User: The target is bacterial phosphopantetheine adenylyltransferase: MGKRVVYPGTFDPPHYGHLDIVKRSARIFDEVVVAVAKKPRKFLLFDAEERVKMFEKMVEDIPNVEVKMFDCLLVDFMKREGINVIVRGVRLFTDFEYELQIALTNYKLAGVETVFMMPSQEYIHISSTIVRDVASYCGDLDNMVHPYVKQKLREKFNCGS

The starting design is a 63-residue minibinder: MKVLVILLEIEEGEDGEEEVDVYPSMGDNPDDVSEESFESSRVDRLTVDEARELVDSLLDAAQ

The two are predicted to dock like this:
Amino acid sequence: MGKRVVYPGTFDPPHYGHLDIVKRSARIFDEVVVAVAKKPRKFLLFDAEERVKMFEKMVEDIPNVEVKMFDCLLVDFMKREGINVIVRGVRLFTDFEYELQIALTNYKLAGVETVFMMPSQEYIHISSTIVRDVASYCGDLDNMVHPYVKQKLREKFNCGS
Amino acid sequence: MKVLVILLEIEEGEDGEEEVDVYPSMGDNPDDVSEESFESSRVDRLTVDEARELVDSLLDAAQ
Repeated sequence: MGKRVVYPGTFDPPHYGHLDIVKRSARIFDEVVVAVAKKPRKFLLFDAEERVKMFEKMVEDIPNVEVKMFDCLLVDFMKREGINVIVRGVRLFTDFEYELQIALTNYKLAGVETVFMMPSQEYIHISSTIVRDVASYCGDLDNMVHPYVKQKLREKFNCGS
Repeated sequence: MKVLVILLEIEEGEDGEEEVDVYPSMGDNPDDVSEESFESSRVDRLTVDEARELVDSLLDAAQ
């Protein structure tokens, strides 16, 4: 019996750094659930349904990945889905000790395991904050996000064709 | 039941084959899991299939 894991996040918007982690995880685990956190819209560029659709477009060619939305504690979502393993991306410039403390806290709270996935150097610099900032000036997004996500960003900021 | 945290790195090796490095850290309680334990426990140059088997085995052992 294979392992089913969750990759949680806000994904506002999803980008190639997120896709890289999902692709790598999909090679190691039997099923990967991308779990999109709903969160209040006034703090996010896109609502949850939009972010789910964006991620679905990014992963449509990966058969063992599904995208779901949750509006509860992550560990409660995991219990309902029968998932005991969390995947998180770890960047070279991220404080790994901080991420380790979060993983150990989740273990203490709910008995869940954490697997850290290293991204490729090509995508390590991408964040949703940088993506949103570049998009707000109608900048070049081609190496940062999927074409569908690029289209939605350009519509949001009225960047023309 | 053991506390387990795993770090995974997948890279393209020579001849285009993917190689996986697995850095497990496992102990009887959270205080046994540290950055030092990841370095001492590294298993490198696994095929994807070998890495899947190892990770599955580690997760099963922790539960």

Where do they meet?

Reply: The binder's first strand pairs with the target's strand around T114 to F116. Its second helix lies by the target's R27, I28 and F29, while its first helix and a nearby loop face the target's F96, L100 and L104. All structures and binding outcomes here are predicted, not measured.

User: Binder L8, in the first strand, contacts the target's I28, F29, V115 and M117, with backbone hydrogen bonds to F116 and M118. Binder A62 grazes the target's E113. Are L8R and A62L tolerated together?

Reply: No, predicted affinity falls sharply, and no reliable pose emerges. A charge among nonpolar side chains is the likely problem, though the pair leaves that open.

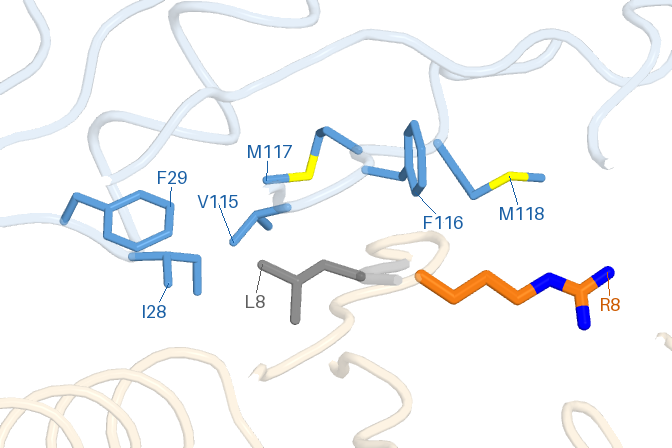
L8R overlaid on the earlier pose near target I28, F29, V115 and M117, with the old side chain gray, the new one orange and target residues blue. In every panel, a dashed line is a polar contact in that particular model; a bond that most other predictions lack is treated as absent in the text.

User: Binder L4, on that strand, hydrogen-bonds through its backbone to the target's E113. Does L4S disrupt association?

Reply: Yes, predicted association weakens and the pose becomes uncertain. Serine keeps the same backbone, so that contact doesn't explain it; perhaps leucine steadies the strand.

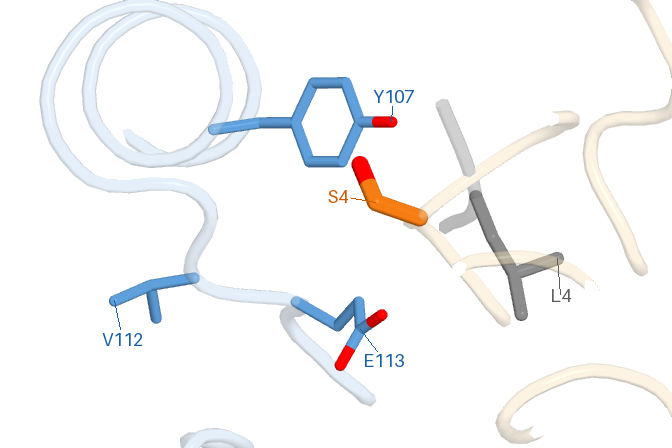
L4S near target Y107, V112 and E113.

User: Binder I10 contacts the target's R24 and I28, with a backbone hydrogen bond to R24. Binder E18, on the second strand, forms a salt bridge with the target's R27. Would I10M with E18F hurt binding?

Reply: No, it should help greatly, making this the best design so far. M10 keeps those contacts and adds the target's R27 and M117, while F18 rests on R27. Covering arginine's hydrocarbon stem may outweigh an exposed salt bridge, but neither mutation can be credited alone.

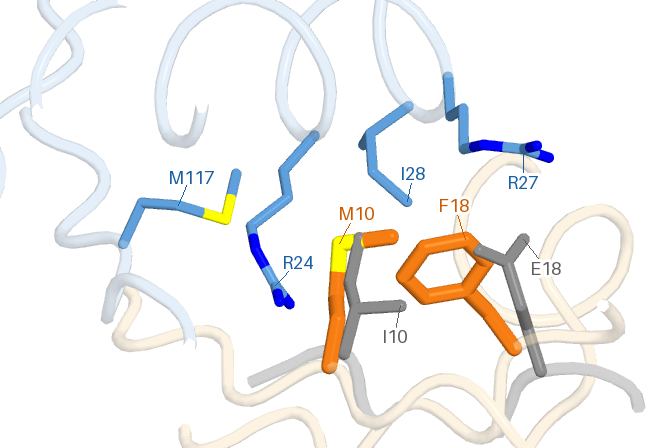
I10M and E18F with target R24, R27, I28 and M117.

User: Binder L7 rests on the target's F116, and M10 has those new contacts. Is L7Y with M10I likely to strengthen binding?

Reply: No, it probably weakens it greatly, leaving no dependable pose. Tyrosine's hydroxyl may suit the nonpolar surface poorly, or methionine's reach may be missed.

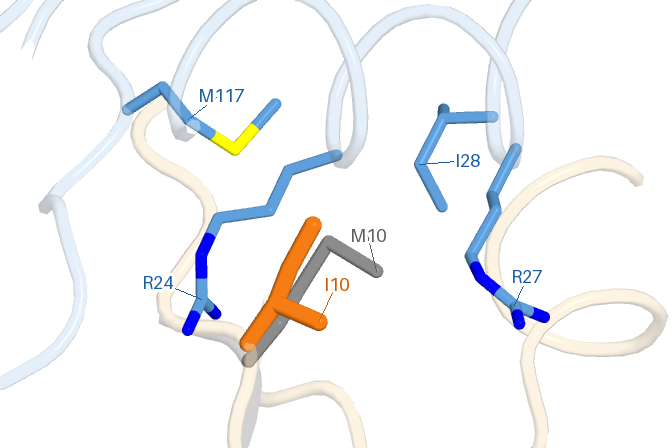
M10I overlaid on the earlier pose near target R24, R27, I28 and M117.

User: Binder K2, in the opening loop, only brushes the target's Y107. My colleague thinks K2G binds more poorly than the best design so far. Is that true?

Reply: Yes, the prediction agrees. G2 still brushes Y107, but binder P30 and E35 lose the target's K108 and F96, respectively. Glycine's flexibility may loosen the fit.

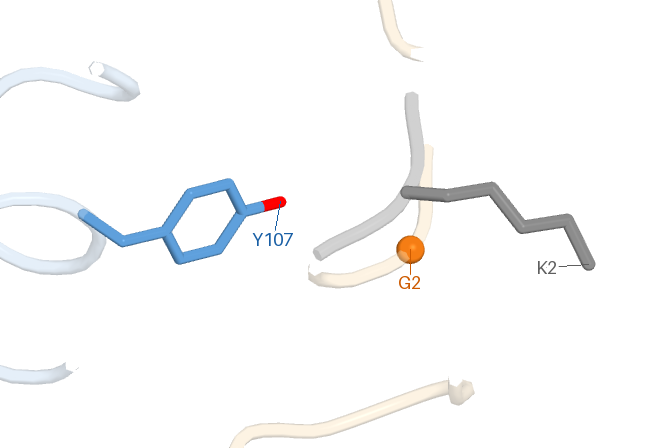
K2G beside target Y107.

User: Binder E9, in the first strand, lies against the target's M118. Briefly, how does E9L change binding?

Reply: It boosts predicted binding and is carried forward. L9 also contacts M118, and leucine plausibly suits methionine better than a carboxylate does. The gain comes despite binder L8 losing its hydrogen bond to M118 and M10 losing the target's M117.

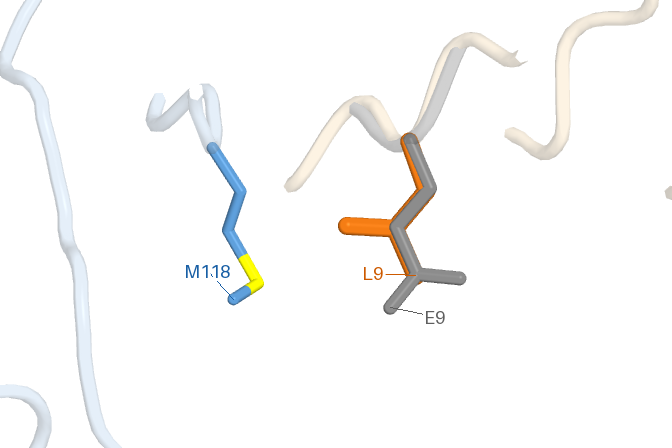
E9L beside target M118.

User: Binder E35, in the first helix, touches the target's F96 and sits near its E97. Is E35L tolerated?

Reply: Yes, predicted affinity even improves, giving a new best design so far. L35 contacts both residues, probably relieving repulsion between the glutamates while offering F96 a nonpolar partner.

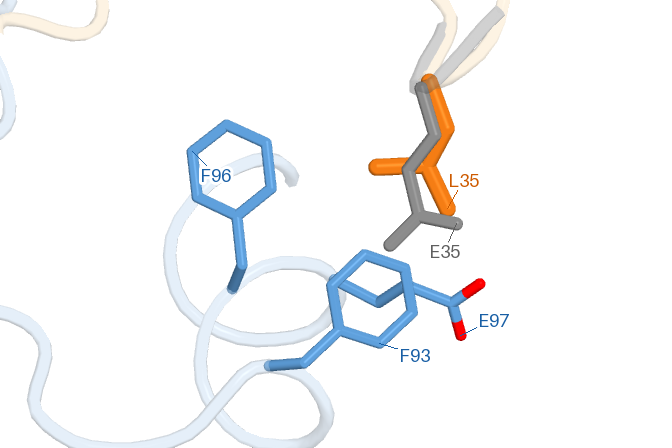
E35L with target F93, F96 and E97.

User: Binder L7 contacts the target's F116, and L8 now contacts its I28, V115 and M117. Does L7Q with L8M disrupt association?

Reply: Yes, severely, in the model. Q7 trades F116 for the target's F96, while M8 loses V115 but keeps the backbone bond to F116. Glutamine's polarity, methionine's shape or both could be responsible.

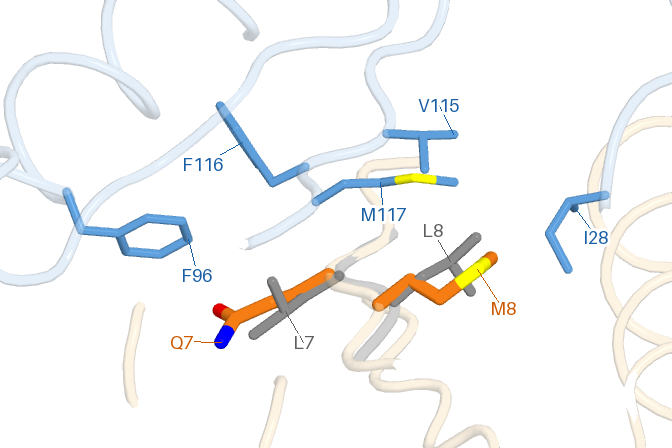
L7Q and L8M with target I28, F96, V115, F116 and M117.

User: Would L8D alone, at that same spot by the target's I28, V115 and M117, hurt binding?

Reply: Yes, it's predicted to hurt badly, with no credible pose. Burying a charge here is probably costly, which also fits the L8R variant.

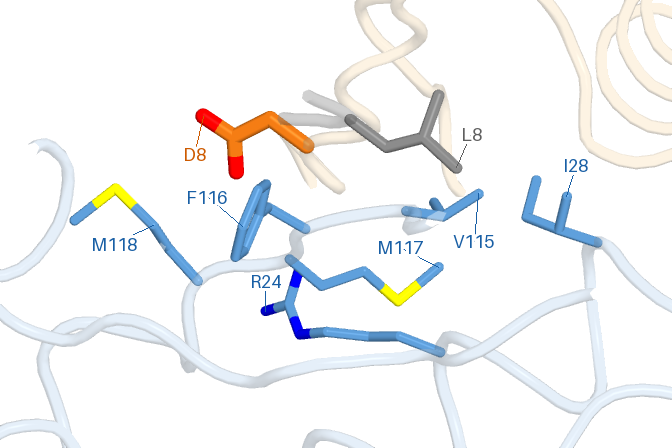
L8D overlaid on the earlier pose near target I28, V115, F116 and M117.

User: Starting again from those two leucines, on the target's F116 and its I28 patch, is L7F with L8I likely to strengthen binding?

Reply: No, it is probably neutral, so both leucines stay. F7 keeps F116 and adds the target's V90 and F96, while I8 loses I28. Both remain nonpolar, and a gain may offset a loss.

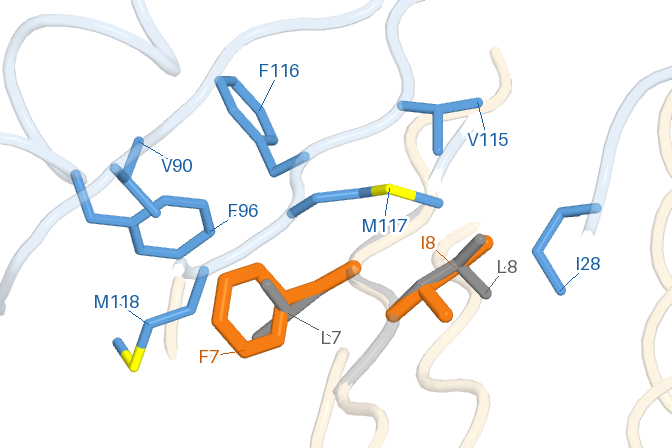
L7F and L8I with target I28, V90, F96, V115, F116 and M117.

User: Binder P30, in a loop, rests on the target's Y107 and K108. Is my colleague right that P30R binds more poorly?

Reply: Yes, far more poorly, as modelled. R30 contacts the target's L104 instead, and binder V3 loses its hydrogen bond to Y107. Proline's rigid ring may hold the loop in place.

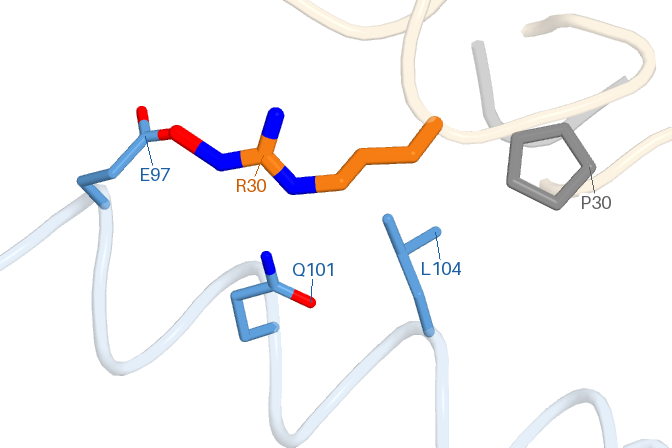
P30R near target E97, Q101 and L104, with the old binder overlaid on the new pose.

User: Binder V3 touches and hydrogen-bonds to the target's Y107. Binder I6 contacts the target's V115 and pairs with its T114 and F116 backbone. What do V3P and I6M do?

Reply: They erode predicted binding. M6 keeps its contacts, while P3 touches Y107 without the hydrogen bond. Proline lacks a backbone NH and fits strands poorly, making it the likelier cause, though neither mutation is isolated.

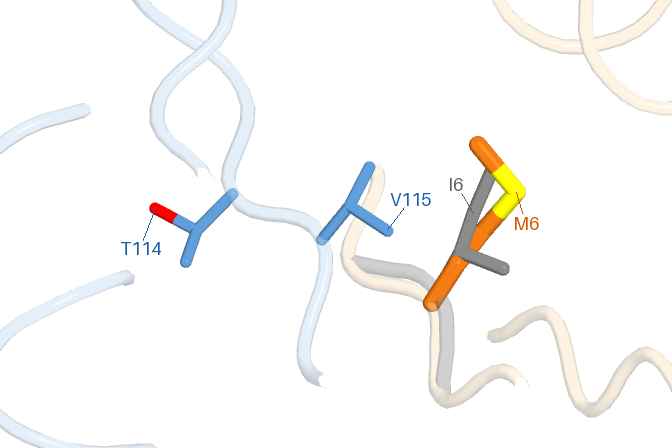
I6M with target T114 and V115.

User: Binder F38, in the first helix, lies on the target's F96 and L100. Is F38K tolerated?

Reply: No, computed affinity drops steeply. K38 makes no lasting target contact, suggesting that a charged, flexible chain cannot replace the ring on this greasy patch.

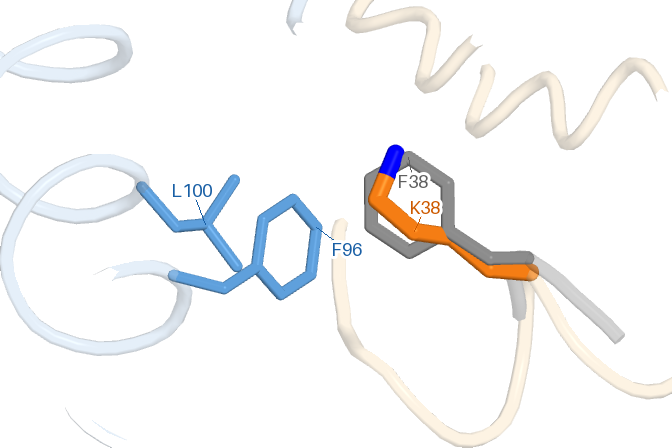
F38K near target F96 and L100.

User: Binder M1 touches the target's G111, and P30 its Y107 and K108. Does M1W with P30A disrupt association?

Reply: Yes, predicted association suffers. W1 finds no stable partner, and A30 moves to the target's L104. That shift echoes P30R, though either mutation could contribute.

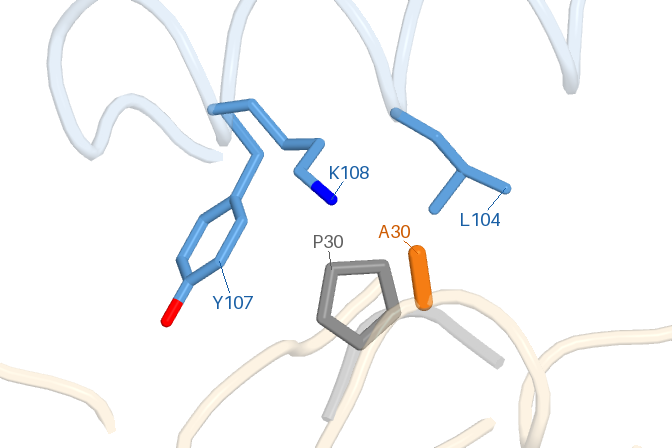
P30A with target L104, Y107 and K108.

User: Binder V33, in a loop, contacts the target's L100 and L104. Binder D60, in the second helix, forms a salt bridge with the target's K3. Would V33I with D60W hurt?

Reply: No, likely no real effect, and neither is kept. I33 holds both leucines, while W60 has no consistent contact. The salt bridge and binder V3's hydrogen bond both disappear, so they may be dispensable, unless isoleucine compensates.

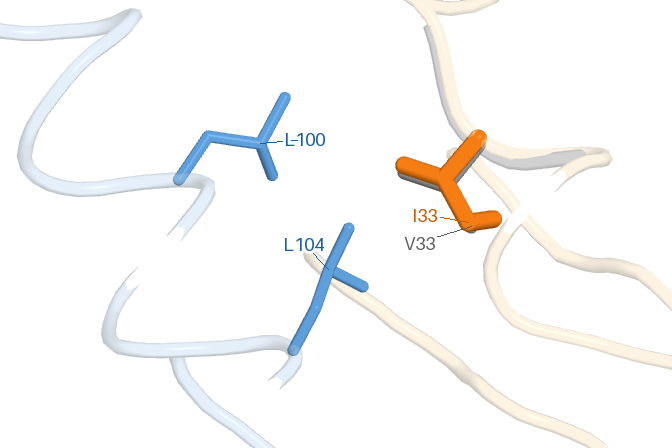
V33I with target L100 and L104.

User: Binder V55, in the second helix, sits against the target's F29. Is V55A likely to strengthen binding?

Reply: No, it probably weakens it greatly, and no convincing pose remains. Alanine may be too small to fill the space beside F29 or support the binder's fold.

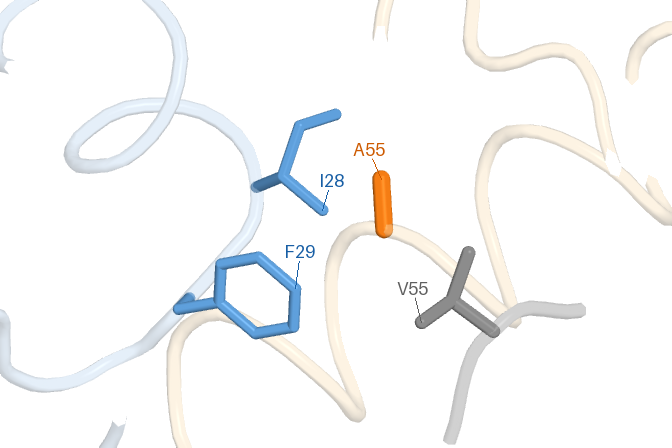
V55A overlaid on the earlier pose near target I28 and F29.

User: Back at binder P30, against the target's Y107 and K108, my colleague expects P30M to bind more poorly. Does it?

Reply: Yes, according to the prediction. M30 keeps K108 but exchanges Y107 for the target's L104. Arginine, alanine and methionine all give up Y107, suggesting that proline's shape matters more than hydrophobicity alone.

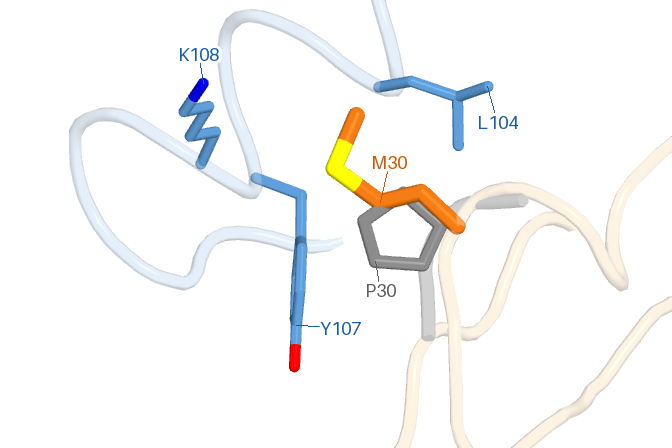
P30M with target L104, Y107 and K108.

User: How does V55I, at the binder valine touching the target's F29, change binding?

Reply: It leaves predicted binding about as is, so valine stays. I55 still contacts F29. Together with V55A, this suggests that the position needs valine's bulk and gains little from another carbon.

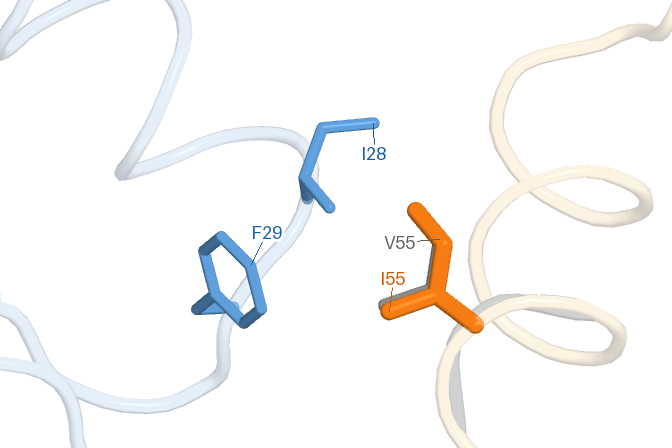
V55I with target I28 and F29.

User: Binder V48, also in the second helix, contacts the target's R27. Is V48F tolerated?

Reply: No, much of the predicted affinity is lost. F48 touches the target's R27 and I28, but binder M10 loses R27 and picks up the target's M117. The ring may crowd its neighbors despite the added contact.

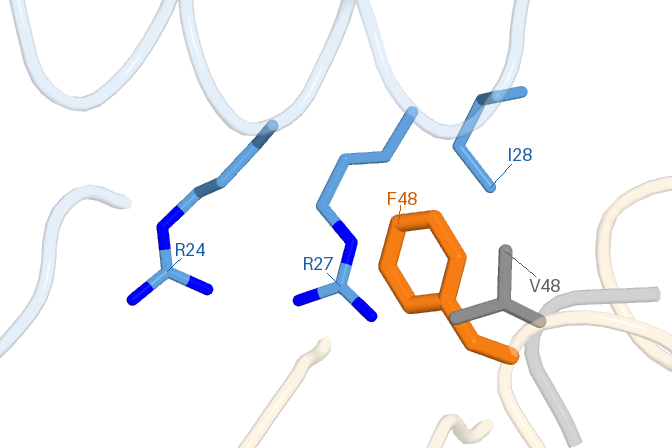
V48F with target R24, R27 and I28.

User: Which design comes out best overall?

Reply: The one carrying I10M, E18F, E9L and E35L, predicted to bind far better than the start, with a confidently modelled interface: MKVLVILLLMEEGEDGEFEVDVYPSMGDNPDDVSLESFESSRVDRLTVDEARELVDSLLDAAQ

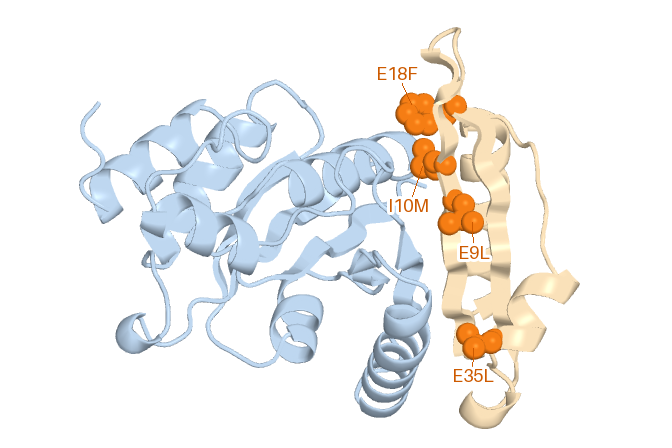
The final complex, with the target pale blue, the binder pale orange and side chains that differ from the start as orange spheres.

User: What does this target want from a binder?

Reply: The predictions favor a strand that pairs with the target's T114 and F116 through binder I6 and L8, flanked by nonpolar side chains. That means leucines at binder positions 7, 8 and 9, facing the target's F116, its I28/V115/M117 patch and its M118, respectively; F7 with I8 does about as well.

Around the strand, they favor binder M10 and F18 together at the target's R27, binder L35 and F38 over the target's F96 region, and binder P30 against the target's Y107 and K108. Binder position 48 prefers valine to a large ring, and position 55 takes valine or isoleucine.

They argue against charges at binder positions 8 and 38, glutamate at 9 and 35, shrinking V55, replacing P30, and putting glycine at 2 or serine at 4. Proline in the pairing strand is also suspect.